Design review of a minibinder against a Paenibacillus decarboxylase

The surface under review was a helical patch of 2-oxo-4-hydroxy-4-carboxy-5-ureidoimidazoline decarboxylase from an unclassified Paenibacillus, with acidic side chains, leucines and a tryptophan among its residues. The sequence used may represent one domain of the enzyme.

Target sequence: MDQINACTREQFIAWLGTIFEHSPWVAASASAARPFASVEALHDAMMNVVRESRVETIIDLFRAHPDLGTRLSVAEYSAIEQQGAGLDQLTTDEYELFLGLNQTYVKSFGFPFIFAVRGKKKEDILAAMEARLWHSAAEEIEQALREIEKISGFRLRDLIME

Starting binder, 66 residues: QSSSSFDALLRRFARRWARKLRRLRREGNDELYLRQLRAFMPLFGRFFYIYLDDDGDIVFERRRRQ

Modelled complex:
């Protein structure tokens, strides 16, 4: 924490700018709230930057995240997380259901299905997709923010615990 | 068996969809009813035969596995 609090704004952004997908502006804004007493305080400040943004900016942040369909196909970081969830061992029916649900979600809400897969199994992901498809747009914006909070929390702890 | 828990989830999902369609019909919300059909019929049609009963309610019959 001492190094994070003492570094230049440019160094802070270089280190923490990727915690939120393609959204270095989150780290840039959070840098002004230094010093932070803990990793949790830093994370809370970053989440507050996001939550206090205009809804259009929040939805753009969501759209920068890879969706489940993209994560099933390629992205290196997504492949690591997907292996922990067992998404690399889907039956044909399971794969088709995941893709169909993902396409339905994106069509309904206009942003990707965001789910923190660390420590979860494919059954957990399917149950979440089933439950969340029935939410209002406002409910899903809040749910996606909660998932991003988990994802960014994992990334921040991994980065700082080095 | 993972496939039997998958079937249970799938059937629960289809039943919730059917209830929503029934509600939309009762409310006369034809636009949202048709939107739901377009969104979910391709998905559910892979796993179910789907038809209307005499009351106009959607019924699901699980396709045989191959």
């Amino acid at each position: 924490m001492d190094q994070i609090n003492a570094c230049t704004r440019e160094q802070f952004i270089a280190w923490l700018g990727t915690i939120f997908e393609h959204s270095p502006w989150v780290a840039a804004s959070a840098s002004a709230a230094r010093p932070f007493a803990s990793v949790e305080a830093l994370h809370d400040a970053m989440m507050n930057v996001v939550r206090e943004s205009r809804v259009e900016t929040i939805i753009d942040l969501f759209r920068a995240h890879p969706d489940l369909g993209t994560r099933l196909s390629v992205a290196e970081y997504s492949a690591i997380e997907q292996q922990g969830a067992g998404l690399d061992q889907l039956t044909t029916d399971e794969y088709e259901l995941f893709l169909g649900l993902n396409q339905t979600y994106v069509k309904s809400f206009g942003f990707p299905f965001i789910f923190a897969v660390r420590g979860k199994k494919k059954e957990d992901i399917l149950a979440a997709m089933e439950a969340r498809l029935w939410h209002s747009a406002a409910e899903e914006i809040e749910q996606a923010l909660r998932e991003i909070e988990k994802i960014s929390g994992f990334r921040l702890r991994d980065l700082i615990m080095e | 068996q993972s496939s039997s828990s998958f079937d249970a989830l799938l059937r629960r999902f289809a039943r919730r969809w059917a209830r929503k369609l029934r509600r939309l019909r009762r409310e006369g919300n034809d636009e949202l009813y048709l939107r739901q059909l377009r969104a979910f019929m391709p998905l559910f049609g892979r796993f179910f035969y789907i038809y209307l009963d005499d009351d106009g309610d959607i019924v699901f019959e699980r396709r045989r596995r191959q």

All structures and all shifts in binding described here came from computation, and none from experiment. Each candidate was made from the working design, meaning the best one up to that point, and was compared with it. The starting binder could not be placed on the target with any certainty.

The first candidate changed Leu43 to Lys in the binder's second helix, where the leucine had no contacts that could be assigned. Computed binding went down. The binder's placement remained uncertain, so there was no interface from which to read a cause, and Leu43 stayed.

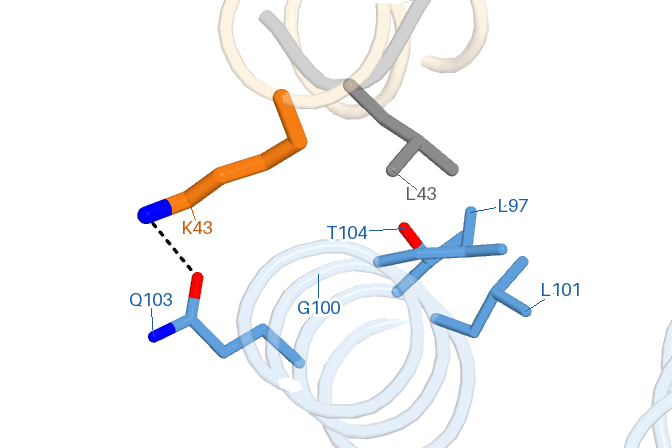
Leu43 to Lys near target Leu97, Gly100, Leu101 and Thr104, with the old side chain gray, the new one orange and target residues blue. In every panel, a dashed line is a polar contact in that particular model; some don't hold up in repeat predictions, and the text doesn't count them.

Another change in that helix, Gln36 to Lys, also replaced a residue with no known partner. Predicted affinity rose sharply, and this became the working design. The binder now had a defined position, with Lys36 hydrogen bonding to the backbone of target Leu133 and lying against target Trp134. Lysine probably suited the spot because its hydrocarbon stem could cover the ring while its amino group reached a backbone carbonyl.

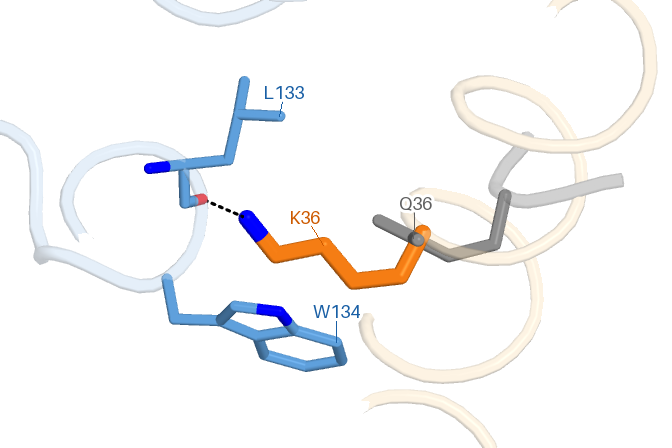
Gln36 to Lys, shown with target Leu133 and Trp134.

In the first helix, Lys20 to Tyr altered a side chain that rested on target Trp134. The candidate scored below the working design in the prediction and was dropped. Tyrosine still met Trp134, and binder Arg46 gained contact with target Glu96, but binder Leu21 lost its hold on the tryptophan. The stiff ring may have fitted among its neighbors less well than a flexible lysine.

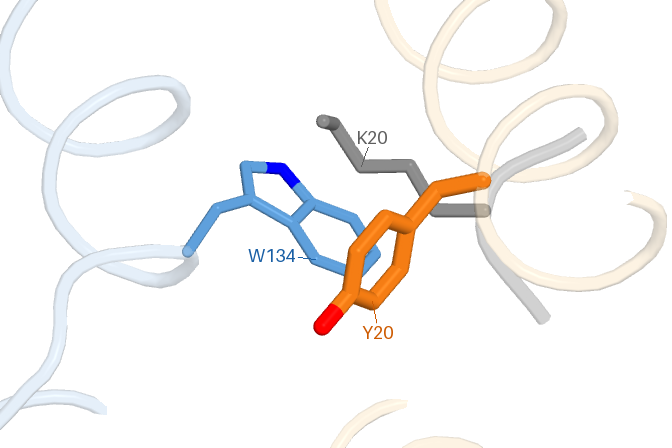
Lys20 to Tyr beside target Trp134.

Leu21 to Trp enlarged the adjacent binder residue, which also touched target Trp134. This was predicted to be deleterious. The new ring made no lasting target contact. Binder Tyr33 picked up Trp134 and binder Leu43 picked up target Leu97, while binder Leu10 and Phe47 both lost Leu97. The extra bulk seemed to have shifted how the helices sat, and the leucine was retained.

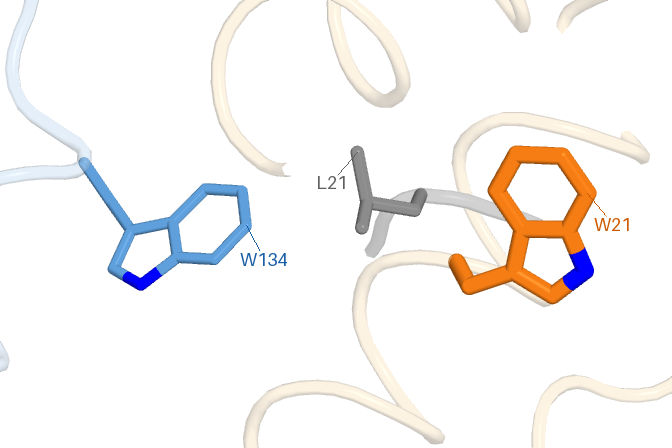
Leu21 to Trp, with target Trp134.

Lys36 to Val replaced the binder residue that bonded to the backbone of target Leu133 and leaned on Trp134. Predicted affinity fell, so Lys36 remained. Valine kept the tryptophan contact but had no side-chain donor for the hydrogen bond, which suggested that covering the ring was only part of the lysine's contribution.

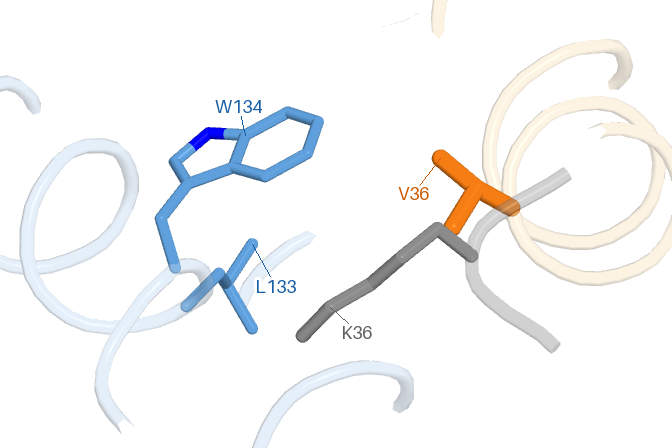
Lys36 to Val next to target Leu133 and Trp134.

Leu43 to Val shortened a side chain in the second helix that by now lay over target Gly100 and Leu101. Computed binding went up, and the change was carried forward. Valine touched the same residues, so the contacts alone did not explain the gain. Glycine leaves the target's backbone exposed, and a compact nonpolar group may have allowed a closer approach. That would also fit the earlier result with lysine, although that binder's placement had been uncertain.

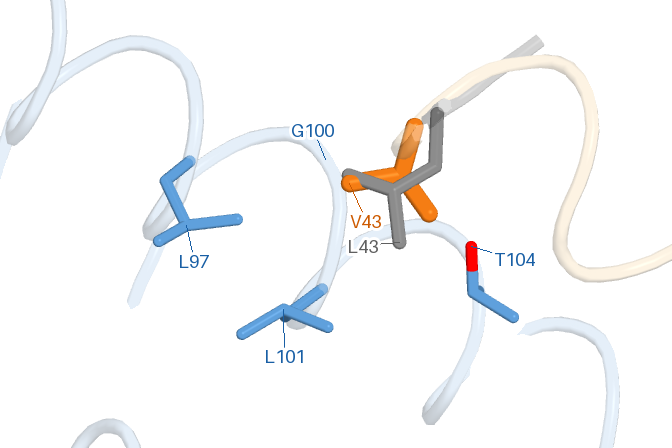
Leu43 to Val, facing target Leu97, Gly100, Leu101 and Thr104.

One candidate combined Ala8 to Arg, Leu9 to Ile and Arg16 to Ala in the first helix. Ala8 had no regular target partner, Leu9 touched target Leu126, and Arg16 formed a salt bridge with target Glu130. The combination was expected to be a weaker binder and was set aside. Arg8 found no partner, Ile9 kept Leu126, and Ala16 only grazed Glu130. Binder Lys20 took up a salt bridge to Glu130, and binder Trp17 reached target Leu133. Losing the arginine's bridge was a plausible cost, but it was not tested separately.

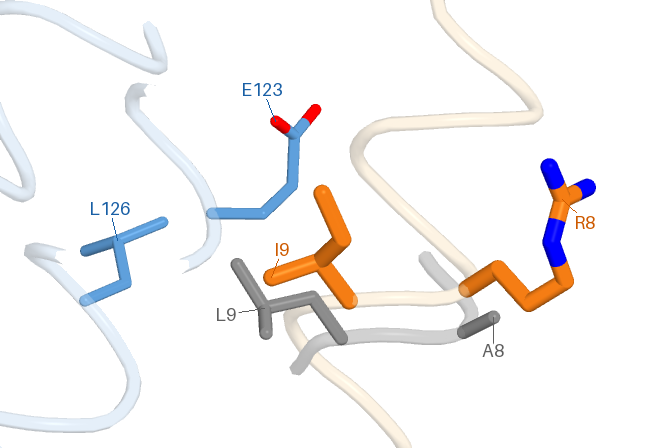
Leu9 to Ile and Ala8 to Arg, with target Glu123 and Leu126.

Arg16 to Lys, Trp17 to Arg and Arg65 to Asn came together. Arg16 had paired with target Glu130, Trp17 had hydrogen bonded to Glu130 and touched target Trp134, and Arg65, in a loop, had paired with target Asp93. Computed binding dropped, and none of these was kept. Lys16 and Arg17 both formed salt bridges to Glu130, and Arg17 still touched Trp134, but Asn65 let go of Asp93. More positive charge at Glu130 apparently did not make up for losing the aromatic ring, the Asp93 bridge, or both.

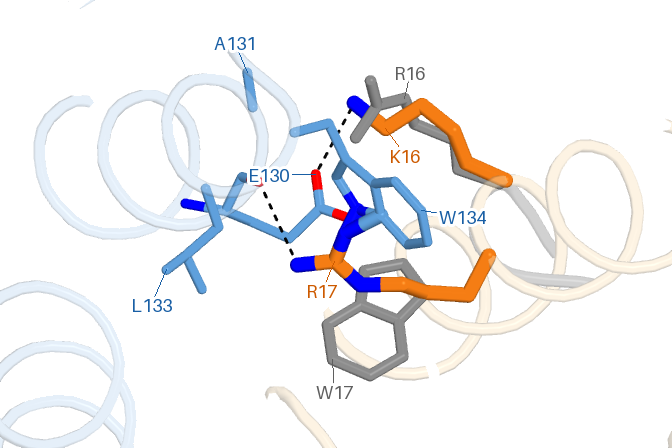
Trp17 to Arg and Arg16 to Lys, near target Glu130, Ala131, Leu133 and Trp134.

The next candidate carried Phe6 to Leu, Leu21 to Val and Phe44 to Arg. In the first helix, Phe6 had covered target Asp93, Glu94 and Leu97, and Leu21 had met target Trp134. Phe44, in the second, had no persistent target contact. Predicted affinity fell steeply, and the candidate was discarded. The binder no longer had a reliable placement. Shrinking side chains at both ends of the interface could have been responsible, as could a new charge disturbing the binder's own packing.

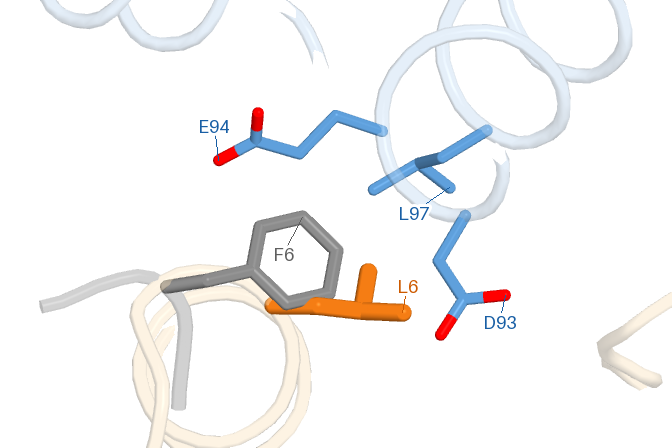
Phe6 to Leu, with target Asp93, Glu94 and Leu97.

Arg16 to Ala was then combined with Trp17 to Phe and Phe40 to Leu. Arg16 and Trp17 had both bonded to target Glu130, with Trp17 also touching Trp134, while Phe40 in the second helix had rested on target Thr104, Leu133 and Trp134. The set was predicted to be deleterious and was not adopted. Ala16 hardly reached Glu130, Phe17 kept only Trp134, and Leu40 merely brushed target Leu101, Thr104 and Leu133. Binder Lys20 again bridged to Glu130. The smaller side chains probably left this region underfilled, though their shares in the loss could not be separated.

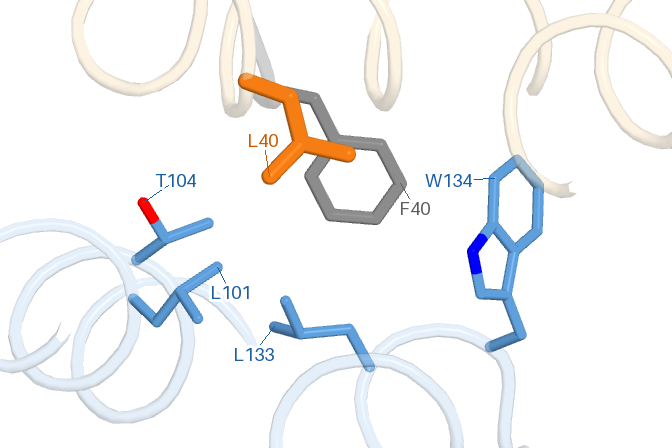
Phe40 to Leu among target Leu101, Thr104, Leu133 and Trp134.

Lys20 to Val put a short, branched residue where the lysine lay along target Trp134. Computed binding declined, and the lysine stayed. Valine still touched Trp134, binder Arg16 added packing against target Glu130, and the backbone of binder Ala39 bonded to target Thr104. As with tyrosine, however, binder Leu21 came away from Trp134. Both results suggested that a long, flexible side chain at position 20 best accommodated the packing around this ring.

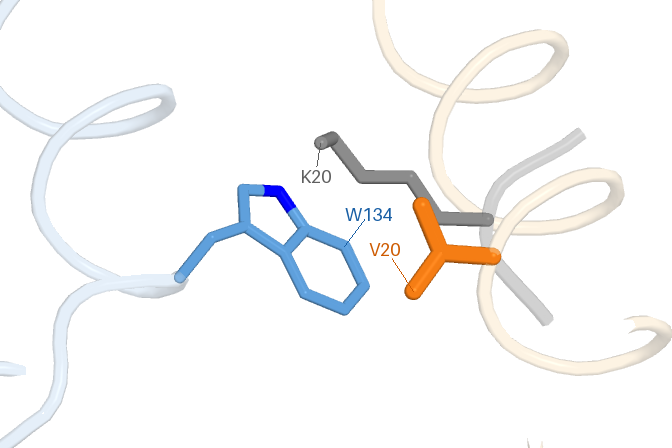
Lys20 to Val against target Trp134.

Further along the first helix, Leu24 to Trp enlarged a residue that only skimmed target Trp134. The candidate was expected to be a much weaker binder and was rejected. Trp24 did make fuller contact with Trp134, but binder Leu21 lost its own. The large ring probably crowded an area already occupied by other binder side chains, although the contacts did not account for the size of the drop.

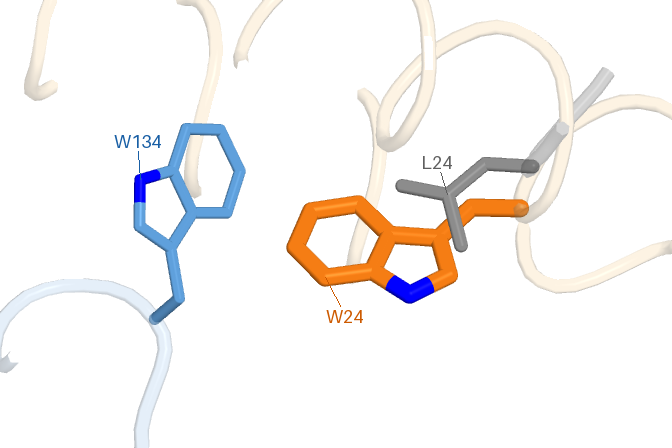
Leu24 to Trp, shown with target Trp134.

Leu9 to Ile was tried alone, at the position touching target Leu126. It was predicted to be about neutral, and the working design kept its leucine. Isoleucine touched target Glu123 instead, so this edge seemed to tolerate either shape. The result also pointed to Ala8 to Arg or Arg16 to Ala as the likelier cost in the earlier combination containing Ile9.

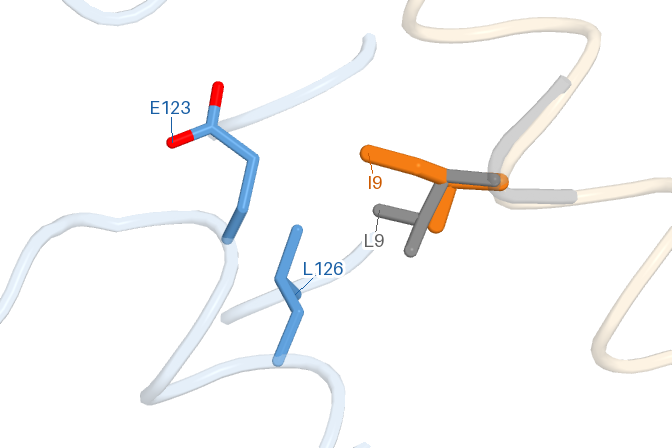
Leu9 to Ile near target Glu123 and Leu126.

Phe6 to Val, Leu9 to Ser and Ala39 to Leu formed another candidate. Phe6 had spanned target Asp93, Glu94 and Leu97, Leu9 had touched target Leu126, and Ala39 in the second helix had lightly met target Thr104. Predicted affinity decreased, leaving the working design as it was. Val6 retained only Glu94, and Ser9 scarcely reached Leu126. Leu39 spread over target Thr104, Lys107 and Ser108, and binder Ser5 bonded to target Glu123. Lost cover over the target's leucines may have outweighed these additions, though Leu39 could itself have been a burden.

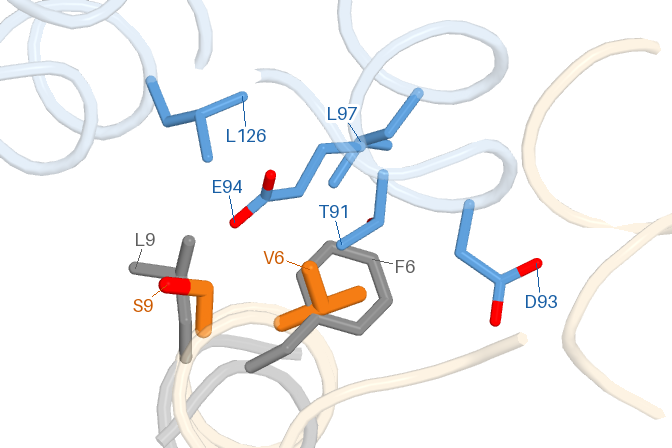
Phe6 to Val and Leu9 to Ser, with target Thr91, Asp93, Glu94, Leu97 and Leu126.

Phe13 to Leu, Asn29 to Leu and Phe44 to Tyr were made together. Phe13, in the first helix, had lain across target Leu126, Ala127 and Glu130, whereas Asn29 in a loop and Phe44 had no steady target partners. The combination was predicted to be beneficial and became the working design. Leu13 touched only Glu130, Leu29 stayed clear of the target, and Tyr44 just reached Glu130. Elsewhere, binder Leu9 gained target Glu123, binder Leu24 settled against target Trp134, and the Ala39 backbone bonded to target Thr104. The helices may have seated better overall, but no single change could be credited.

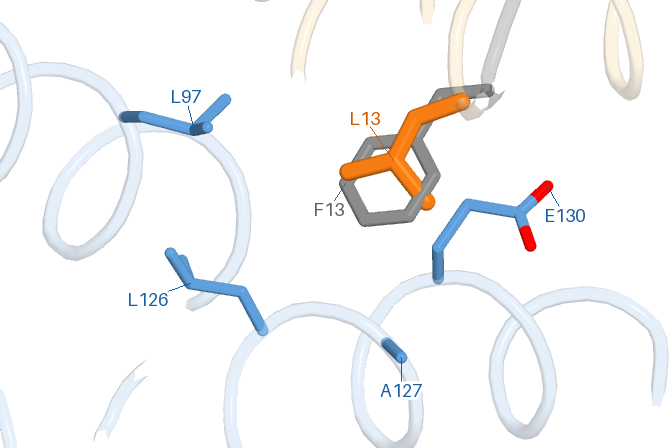
Phe13 to Leu, with target Leu97, Leu126, Ala127 and Glu130.

Trp17 to Phe was then made by itself, at a residue whose contact in the new working design was target Trp134. Computed binding went down, so Trp17 was retained. Phenylalanine still touched Trp134, but binder Phe40 lost that residue, binder Phe47 lost target Glu96, and binder Arg62 lost its salt bridge to target Asp93. The larger ring seemed to help position the whole binder, consistent with the earlier losses in combinations containing Arg17 or Phe17.

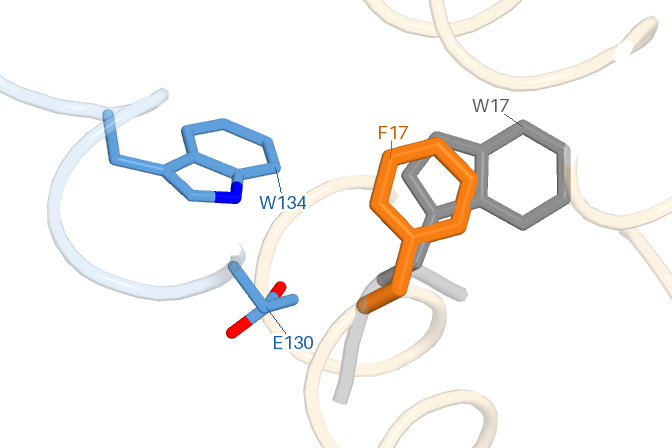
Trp17 to Phe beside target Glu130 and Trp134.

Ala8 to Arg returned alongside Leu37 to Ile and Phe47 to Trp. Ala8 and Leu37 had no consistent target contacts, while Phe47 in the second helix rested on target Asp93, Glu96 and Leu97. This candidate scored below the working design in predicted binding and was dropped. Arg8 and Ile37 remained off the target. Trp47 kept the phenylalanine's contacts and added a hydrogen bond to Asp93, but binder Arg62 lost its bridge to that aspartate. This may have been a poor exchange, though the other changes could also have contributed.

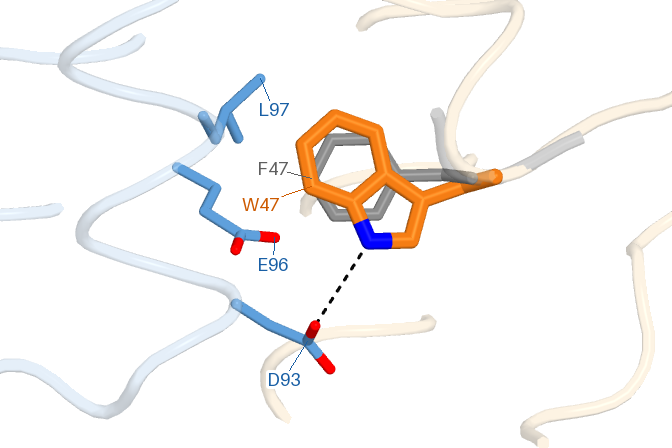
Phe47 to Trp over target Asp93, Glu96 and Leu97.

Lys36 to Arg kept the positive charge on the residue that bonded to the backbone of target Leu133 and touched Trp134. Predicted affinity fell, and Lys36 was kept. Like valine, arginine preserved the ring contact and lost the hydrogen bond. Charge alone was evidently insufficient, and the reach and shape of lysine's tip probably mattered.

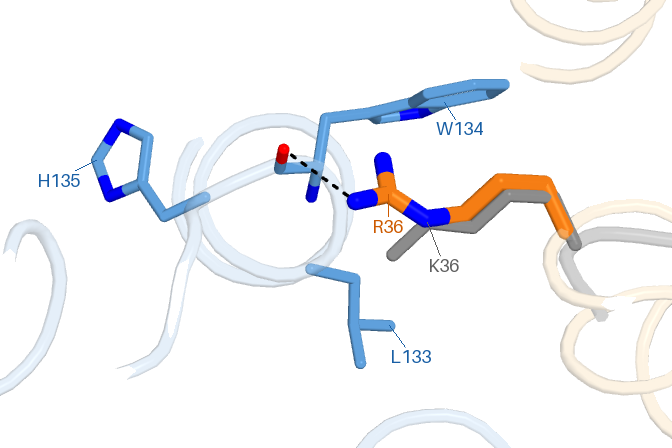
Lys36 to Arg, with target Leu133, Trp134 and His135.

The best design overall carried Gln36 to Lys, Leu43 to Val, Phe13 to Leu, Asn29 to Leu and Phe44 to Tyr. It was expected to be a far stronger binder than the start, and its interface was modelled with confidence.

Final sequence: QSSSSFDALLRRLARRWARKLRRLRREGLDELYLRKLRAFMPVYGRFFYIYLDDDGDIVFERRRRQ

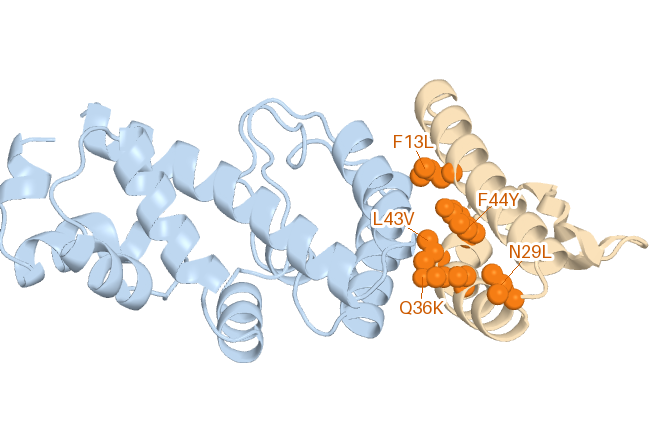
The final complex, with the target pale blue, the binder pale orange and side chains that differ from the start as orange spheres.

The predictions favored a binder that surrounded target Trp134 with Trp17, Lys20, Leu24, Lys36 and Phe40. The clearest preference was for lysine at position 36, which both covered the ring and bonded to the target's Leu133 backbone. Single changes also supported the large ring at 17, the flexible lysine at 20, and leucine over tryptophan at 21 and 24. Opposite target Gly100 and Leu101, a compact nonpolar Val43 was preferred, with the nearby Ala39 backbone bonding to target Thr104.

At the other end, the favored design covered target Leu97 with Phe6, Leu10 and Phe47, and target Leu126 with Leu9, where isoleucine was tolerated. Binder Leu13 lay against target Glu130. Arginines met the acidic residues, with binder Arg16 paired to Glu130, Arg46 to Glu96, and Arg62 and Arg65 to Asp93. Support for these salt bridges and for Phe6, Phe40 and Phe47 was less direct, coming only from modelled contacts and combined changes. The predictions argued against adding bulk around Trp134, trimming the aromatic side chains that covered Leu97 and Trp134, and giving up an existing salt bridge or backbone hydrogen bond for a new contact.